# Reading a minibinder interface on a Rap1a domain protein

The starting design is a helical minibinder of 92 residues, set against a Rap1a immunity protein domain-containing protein from Rhodocyclaceae.

Target sequence: MHASRSLLPVTFCLVAGLATPGAHGAPTFKVLGFDDMSCQAWIASRDDSEQRTLYLAWMRGVLTGHNYARPAQQVSAISSGTLENFVNRYCSEKPKGDFGEAVLRLADQFSGRNAPITK

Starting binder: GLEEVERELRRKLERLKALIEALERGGGVDEEELERIVRALEEALAEKNRLENAYRRAVAAGRRPSRAQRREKRRLIREYERLERRYERATA

Co-folded model of the target and the binder:
């Protein structure tokens, strides 16, 4: 039985201390998005405006969820160009990564969180 | 505090403004210069968000920023927005 991960993130109780050890096995969490969340899929969507629009809308949804969960550390509205520039740079630095992780890094960076989700 | 975040935002906006003015004067810029401008935009945006959030936290804690502080915050936020629009126009 492997319920421990889903129970821990949902409760985010006292185990939230995992966020600071970072280098010691940062917690993972499930990204609820597209079947292919790879940076390659993001890059390919440059030439597919409908797919790119879906990705951008999804990322704004993630940011809205962040603001709901952390109203004292919100990210304000971000232009599509700024979102694209950030994800492009993230994926160029981490070509084997997922662009869903890029939006989480963006939320950490632009909200000024002291304990980033990804580290 | 609020004063430190405001100071950092001013510094980031000054740098961003200088880069955008150079972009507006130049006849074409290379990829490295565009990357510098994009990073400066992101740094200024991050400081703008930090300032907005610092104000939210101060109000939630019962501390009321002065009228002068609120005016300066609005001015800085509007300055970022204007600089972002100038960048978008210059790269359209």
């Amino acid at each position: 039985m492997h319920a421990s991960r889903s129970l821990l993130p949902v409760t985010f109780c006292l185990v939230a201390g995992l966020a600071t050890p970072g280098a010691h096995g940062a917690p993972t969490f499930k990204v609820l998005g597209f079947d292919d969340m790879s940076c390659q899929a993001w890059i390919a969507s440059r030439d597919d405006s409908e797919q790119r629009t879906l990705y951008l809308a999804w990322m704004r949804g993630v940011l809205t969820g962040h603001n709901y969960a952390r109203p004292a550390q919100q990210v304000s509205a971000i232009s599509s160009g700024t979102l694209e520039n950030f994800v492009n740079r993230y994926c160029s630095e981490k070509p084997k990564g997922d662009f869903g992780e890029a939006v989480l890094r963006l939320a950490d960076q632009f909200s000024g969180r002291n304990a980033p989700i990804t580290k | 505090g609020l004063e430190e975040v405001e100071r950092e935002l001013r510094r980031k906006l000054e740098r961003l403004k200088a880069l955008i003015e150079a972009l507006e004067r130049g006849g074409g810029v290379d990829e490295e210069e565009l990357e510098r401008i994009v990073r400066a935009l992101e740094e200024a945006l991050a400081e703008k968000n930090r300032l907005e959030n610092a104000y939210r936290r101060a109000v939630a804690a019962g501390r009321r920023p002065s009228r002068a502080q609120r005016r300066e915050k609005r001015r800085l936020i509007r300055e970022y927005e204007r600089l972002e629009r100038r960048y978008e126009r210059a790269t359209a």

The binder's second helix makes most of the contacts. Its Arg39 and Glu42 form salt bridges with the target's Glu93 and Arg89, Leu45 and Ala46 rest on target Phe110, and Asn49 and Asn53 hydrogen-bond to a target loop. From the third helix, Glu84 reaches target Ser79 and Thr82.

All structures and binding outcomes here are computed, not measured. Each mutant is compared with the parent, the best design up to that point.

## E88K

Q: Binder Glu88, on the third helix, only grazes target Ser79. What does lysine do here?

A: The mutant is predicted to bind far worse, with no reliable pose, and is dropped. So light a contact does not explain the loss, though the charge reversal may matter.

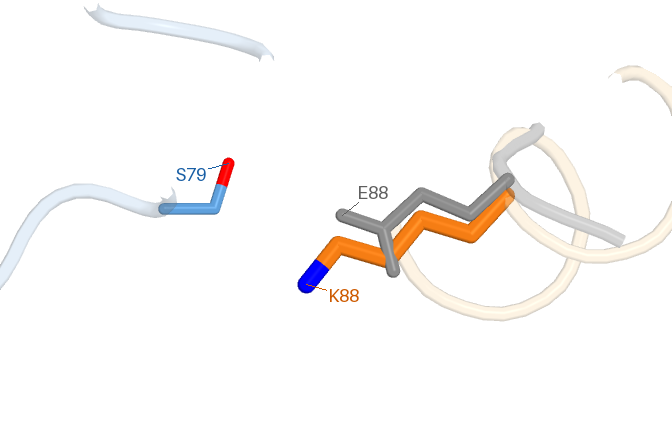
E88K near target Ser79, overlaid on the parent's pose, with the old side chain gray, the new one orange and target residues blue. In every panel, a dashed line is a polar contact in that particular model; the text follows the consensus of the predictions, so the two can differ.

## A46I/R57L

Q: On the second helix, binder Ala46 rests on target Phe110, while Arg57 brushes Ala72 and Gln73. How do isoleucine and leucine compare?

A: Predicted affinity rises, and this mutant becomes the parent. Ile46 packs against Gln109 as well as Phe110, while Leu57 just skims Ala72. More hydrophobic surface beside the ring plausibly helps, but neither change is tested alone.

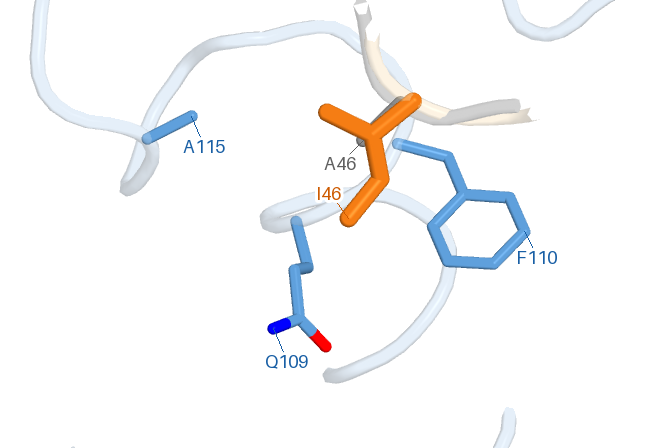
A46I with target Gln109, Phe110 and Ala115.

## N53K/E88R

Q: Binder Asn53 lies against target Gln73 and hydrogen-bonds to the Gln74 backbone, and Glu88 now bonds to Ser79. What follows from making both positive?

A: The pair is computed to be strongly unfavorable and is discarded. No dependable pose emerges. Either hydrogen bond could be missed, and the E88K result casts suspicion on position 88 without clearing position 53.

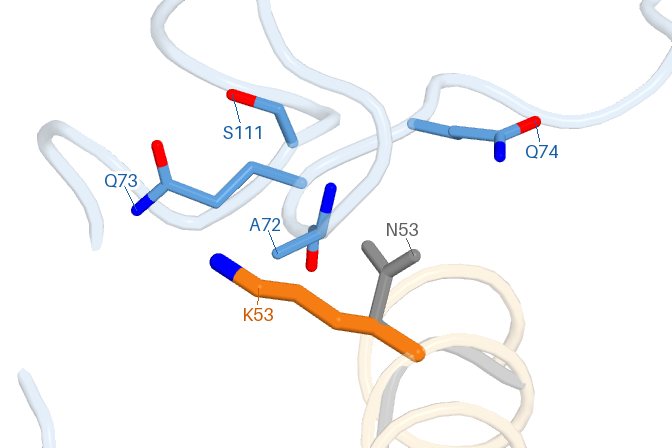
N53K, overlaid on the parent's pose, with target Ala72, Gln73, Gln74 and Ser111.

## R39E

Q: Binder Arg39 lies against target Arg89, putting two positive charges close together. How does glutamate fare?

A: It is predicted to bind worse, so Arg39 stays. Glu39 still touches Arg89 but forms no salt bridge with it. The repulsion is gone, and the contacts leave the decline unexplained.

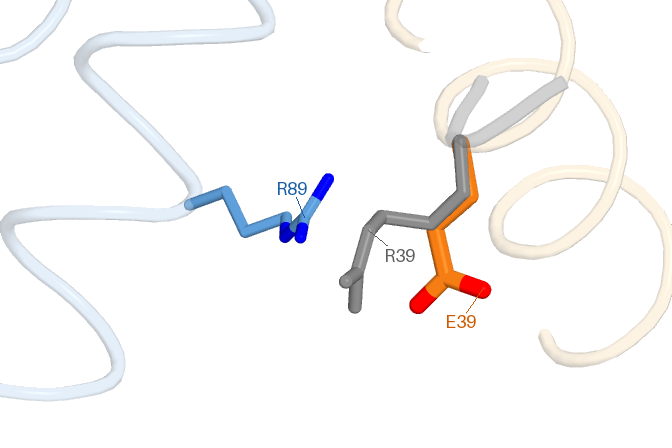
R39E beside target Arg89.

## N49W

Q: Midway along the second helix, binder Asn49 hydrogen-bonds to target Ser76 and the Phe110 backbone. What happens with tryptophan?

A: The change is computed to be favorable and is carried forward. The pose shifts, and Trp49 packs against Val75, Ser76, Ile78, Leu106 and Phe110 while still bonding to Ser76. Its large ring probably covers a hydrophobic patch that asparagine cannot fill. The shift also brings binder Glu42 onto target Phe86 and binder Glu35 near target Glu93.

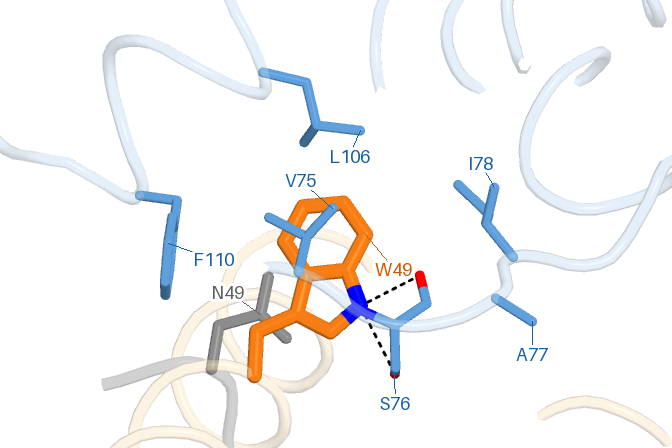
N49W among target Val75, Ser76, Ile78, Leu106 and Phe110.

## E42W

Q: Binder Glu42 packs on target Phe86 and Leu106, pairs with Arg89 and hydrogen-bonds to Gln109. What does tryptophan do here?

A: Predicted affinity falls sharply, and the parent stands. The mutant cannot be placed with confidence. Tryptophan cannot form the salt bridge, and its bulk may crowd the site.

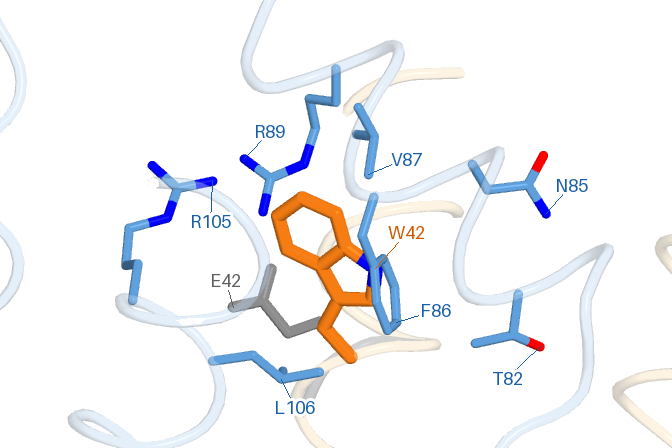
E42W, overlaid on the parent's pose, near target Phe86, Arg89, Arg105 and Leu106.

## E84D/E88K

Q: Binder Glu84 hydrogen-bonds to target Ser79 and Thr82, while Glu88 lightly touches those residues and Gly81. What comes of aspartate and lysine?

A: This mutant is predicted to bind much worse and is set aside. Its pose is uncertain. Since E88K alone had a similar effect earlier, little can be learned about the shorter acid at 84.

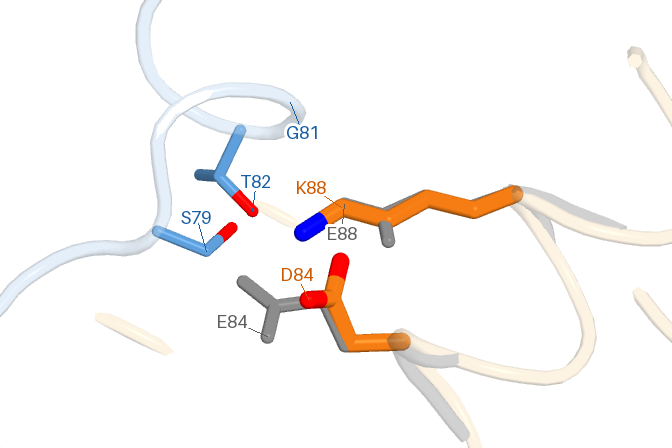
E84D/E88K, overlaid on the parent's pose, with target Ser79, Gly81 and Thr82.

## R50Q

Q: Binder Arg50 packs on target Phe110 and hydrogen-bonds to the backbone of Gln109 and Phe110. How does glutamine compare?

A: Predicted affinity is essentially unchanged, and the parent keeps Arg50. Gln50 retains both the packing and the bond at Phe110, suggesting that the charge and the Gln109 bond are dispensable.

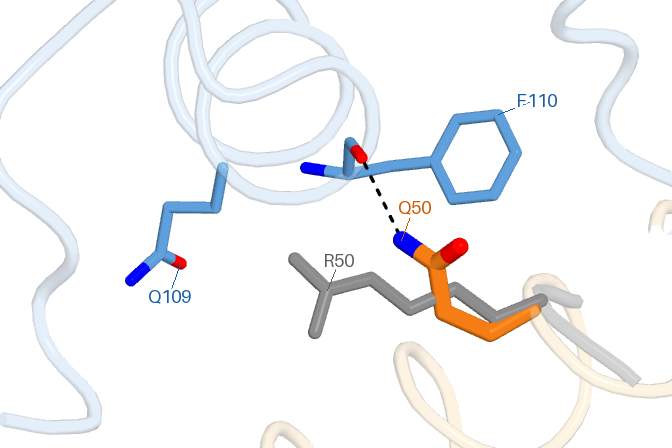
R50Q with target Gln109 and Phe110.

## E42D/Y80Q

Q: Binder Glu42 contacts target Phe86, Arg89, Leu106 and Gln109, and third-helix Tyr80 grazes Thr82. What do aspartate and glutamine bring?

A: Together they are computed to be highly unfavorable, and neither is kept. There is no trustworthy pose. Aspartate preserves the charge but may fall short of glutamate's partners, although the loss of Tyr80 could also be responsible.

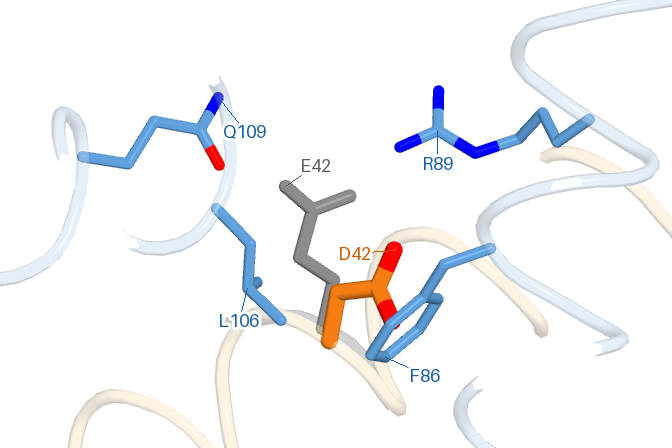
E42D, overlaid on the parent's pose, with target Phe86, Arg89, Leu106 and Gln109.

## L41S

Q: Binder Leu41, on the second helix, makes only glancing contact with target Phe86. What is the effect of serine?

A: The mutant is predicted to bind better and takes over as parent. Ser41 packs on Phe86, binder Val38 regains contact with target Asn85, and binder Glu88 engages Gly81 and the Thr82 backbone. A smaller side chain may let the helices settle closer to the target.

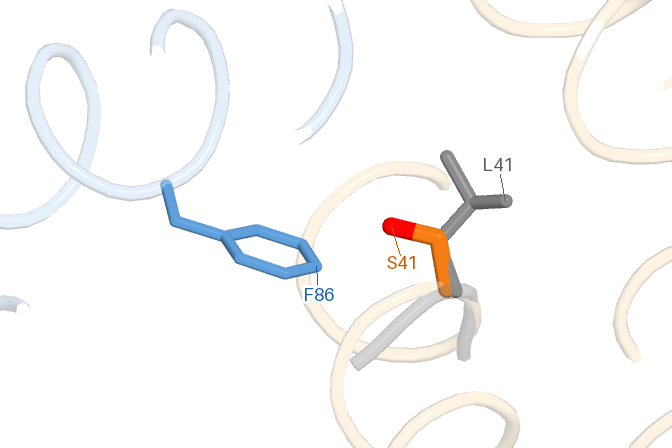
L41S beside target Phe86.

## E84Q

Q: Binder Glu84 bonds to target Ser79 and Thr82 and packs against the latter. What happens with its neutral counterpart, glutamine?

A: Predicted affinity falls, so Glu84 remains. Gln84 keeps only the Thr82 bond, and neighboring Glu88 loses its bonds to Ser79 and Thr82. A carboxylate, which accepts hydrogen bonds through both oxygens, seems better suited to these hydroxyls.

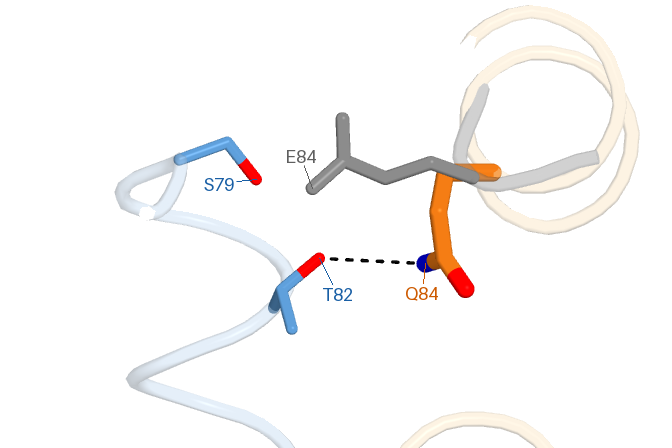
E84Q with target Ser79 and Thr82.

## N53I/L57I

Q: Binder Asn53 bonds to the backbone of target Ala72 and Gln74 and packs on Gln73 and Phe110, while Leu57 skims Ala72. How does isoleucine do at both positions?

A: The mutant is predicted to bind far worse and is not retained. It finds no convincing pose. Isoleucine's side chain cannot hydrogen-bond to the loop, making position 53 the likelier cause, though the two changes are not separated.

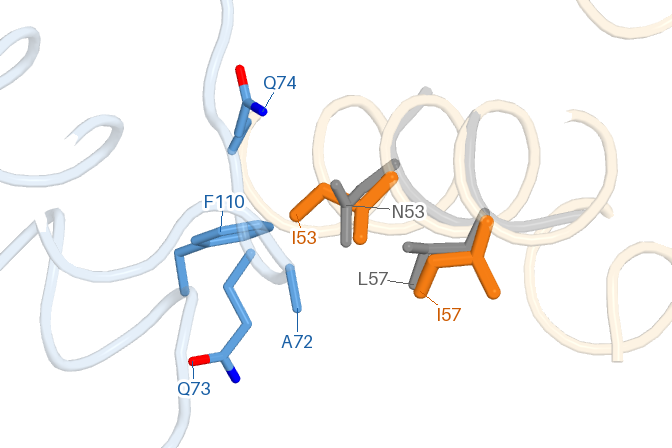
N53I/L57I, overlaid on the parent's pose, with target Ala72, Gln73, Gln74 and Phe110.

## E35R

Q: Binder Glu35, early in the second helix, sits near target Glu93, another acid. What does arginine do?

A: Predicted affinity rises, giving a new parent. Arg35 hardly touches Glu93, so relief of repulsion is a likelier reason than a new ion pair. Elsewhere, binder Ser41 bonds to target Arg89, Leu45 packs on Leu106 and Glu52 on Ser76, while binder Arg39 no longer crowds Arg89.

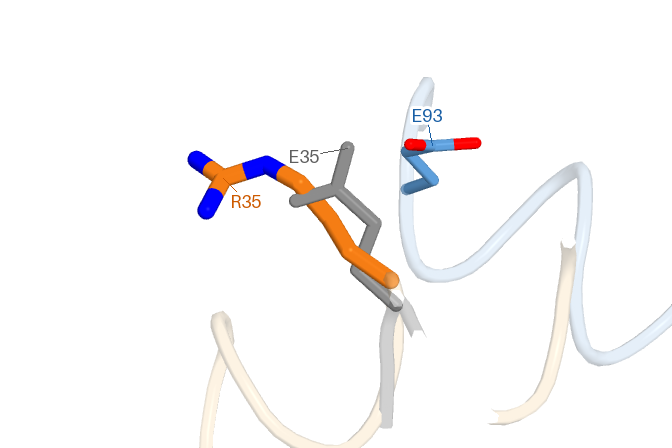
E35R near target Glu93, with the old binder overlaid on the new pose.

## W49M

Q: Binder Trp49 packs on target Leu63, Val75, Ser76, Leu106 and Phe110 and bonds to the Ser76 backbone. How does methionine compare?

A: The change is computed to be very unfavorable, and Trp49 stays. Met49 reaches Val75, Leu106 and Phe110 but loses Leu63 and Ser76, including the hydrogen bond. Hydrophobicity alone appears insufficient.

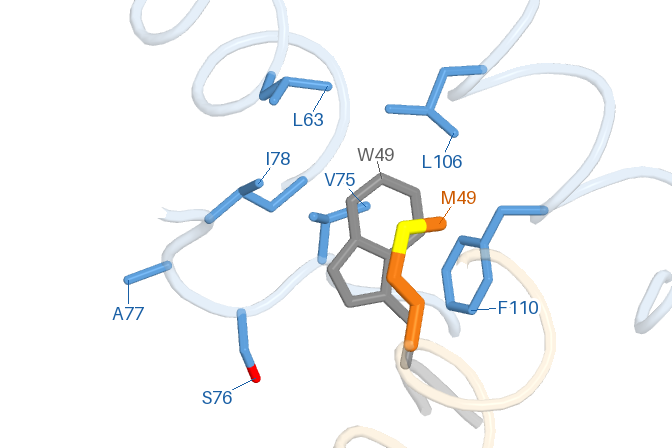
W49M with target Leu63, Val75, Ser76, Leu106 and Phe110.

## W49N

Q: Binder Trp49 spans the target from Ser76 to Leu63 and Phe110. What happens if the original asparagine returns?

A: Predicted affinity falls steeply, and the reversion is dropped. The pose shifts, and Asn49 bonds to Ser76 and the Phe110 backbone without the ring's packing. Binder Ser41 also loses target Phe86 and Arg89. Hydrogen bonds apparently cannot substitute for covering the patch.

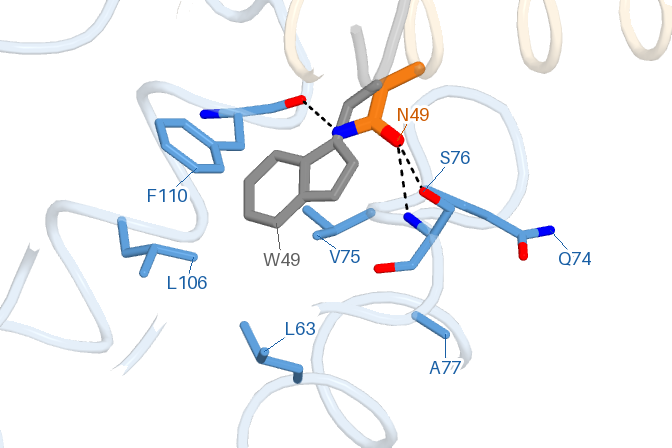
W49N with target Leu63, Val75, Ser76, Leu106 and Phe110.

## W49H

Q: Binder Trp49 offers the same target patch a ring and gives Ser76 a hydrogen bond. Histidine can offer both, so how does it fare?

A: It is predicted to bind much worse, leaving the parent in place. In a shifted pose, His49 keeps Val75, Phe110 and the Ser76 backbone bond but misses Leu63 and Leu106. The smaller, more polar ring probably fills too little space.

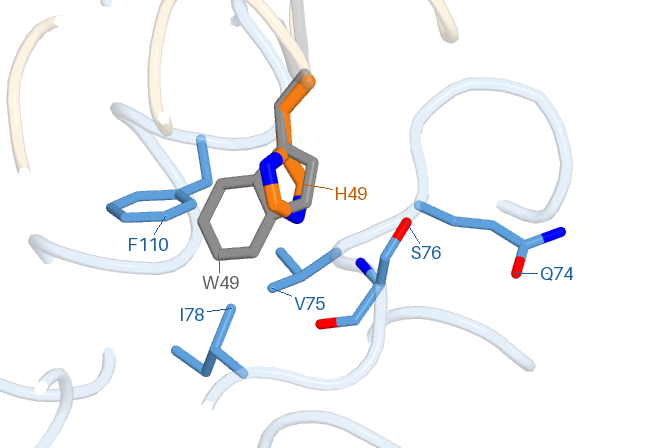
W49H with target Val75, Ser76, Ile78 and Phe110, the old binder overlaid on the new pose.

## E52Q

Q: Binder Glu52, a helical turn beyond Trp49, packs on target Ser76 and hydrogen-bonds to it. What does glutamine do?

A: The change is computed to be strongly unfavorable and is not adopted. No reliable pose is found. The carboxylate may be the better partner for Ser76, but that contact hardly explains so large an effect.

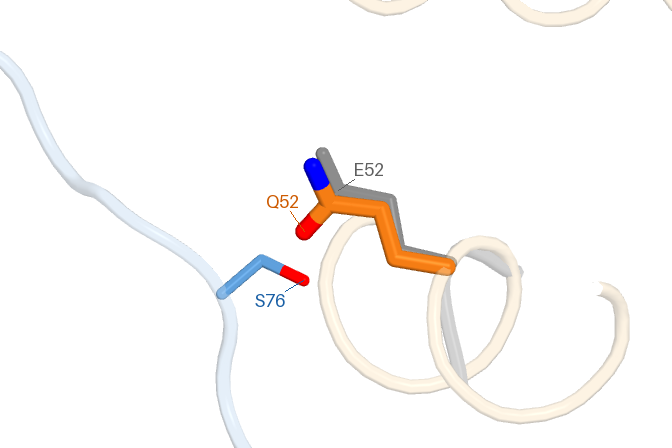
E52Q beside target Ser76, overlaid on the parent's pose.

## The resulting design

The best design carries E35R/L41S/A46I/N49W/R57L. It is predicted to bind far better than the start, with a confidently modelled interface.

Final binder: GLEEVERELRRKLERLKALIEALERGGGVDEEELRRIVRASEEALIEKWRLENAYRLAVAAGRRPSRAQRREKRRLIREYERLERRYERATA

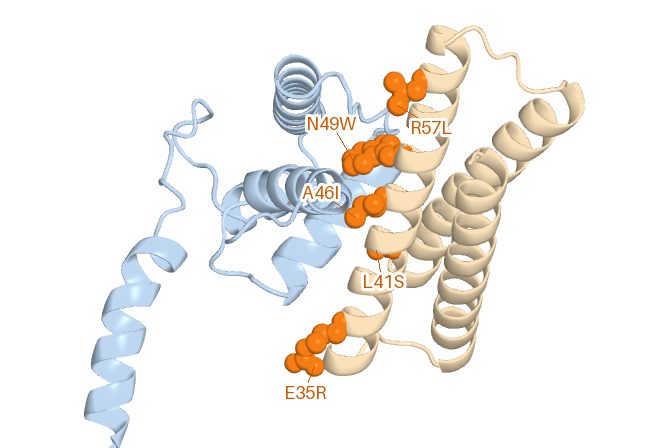
The final complex, with the target pale blue, the binder pale orange and side chains that differ from the start as orange spheres.

## What this target wants

The predictions favor tryptophan at binder position 49, covering target Leu63, Val75, Leu106 and Phe110 while bonding to the Ser76 backbone. Methionine, histidine and asparagine all fall well short. Binder Leu45 and Ile46 extend the hydrophobic contact, although Ile46 is tested only alongside Leu57.

Around this core, the predictions favor keeping polar partners. Binder Glu52 meets target Ser76, and Glu84 meets Thr82, Asn85 and Arg89 in the final model, with glutamine a poorer choice at either position. Binder Glu42 ends up paired with target Arg105 and bonded to Gln109, and Asn53 holds the backbone of Ala72 and Gln74, though the evidence for Asn53 comes only from double mutants.

Small serine is favored over leucine at binder position 41, facing target Phe86, and arginine over glutamate at 35 and 39. Position 50 tolerates glutamine. The predictions argue against tryptophan at 42, a positive charge at 88, and trading the loop's hydrogen-bond partners for side chains unable to replace them.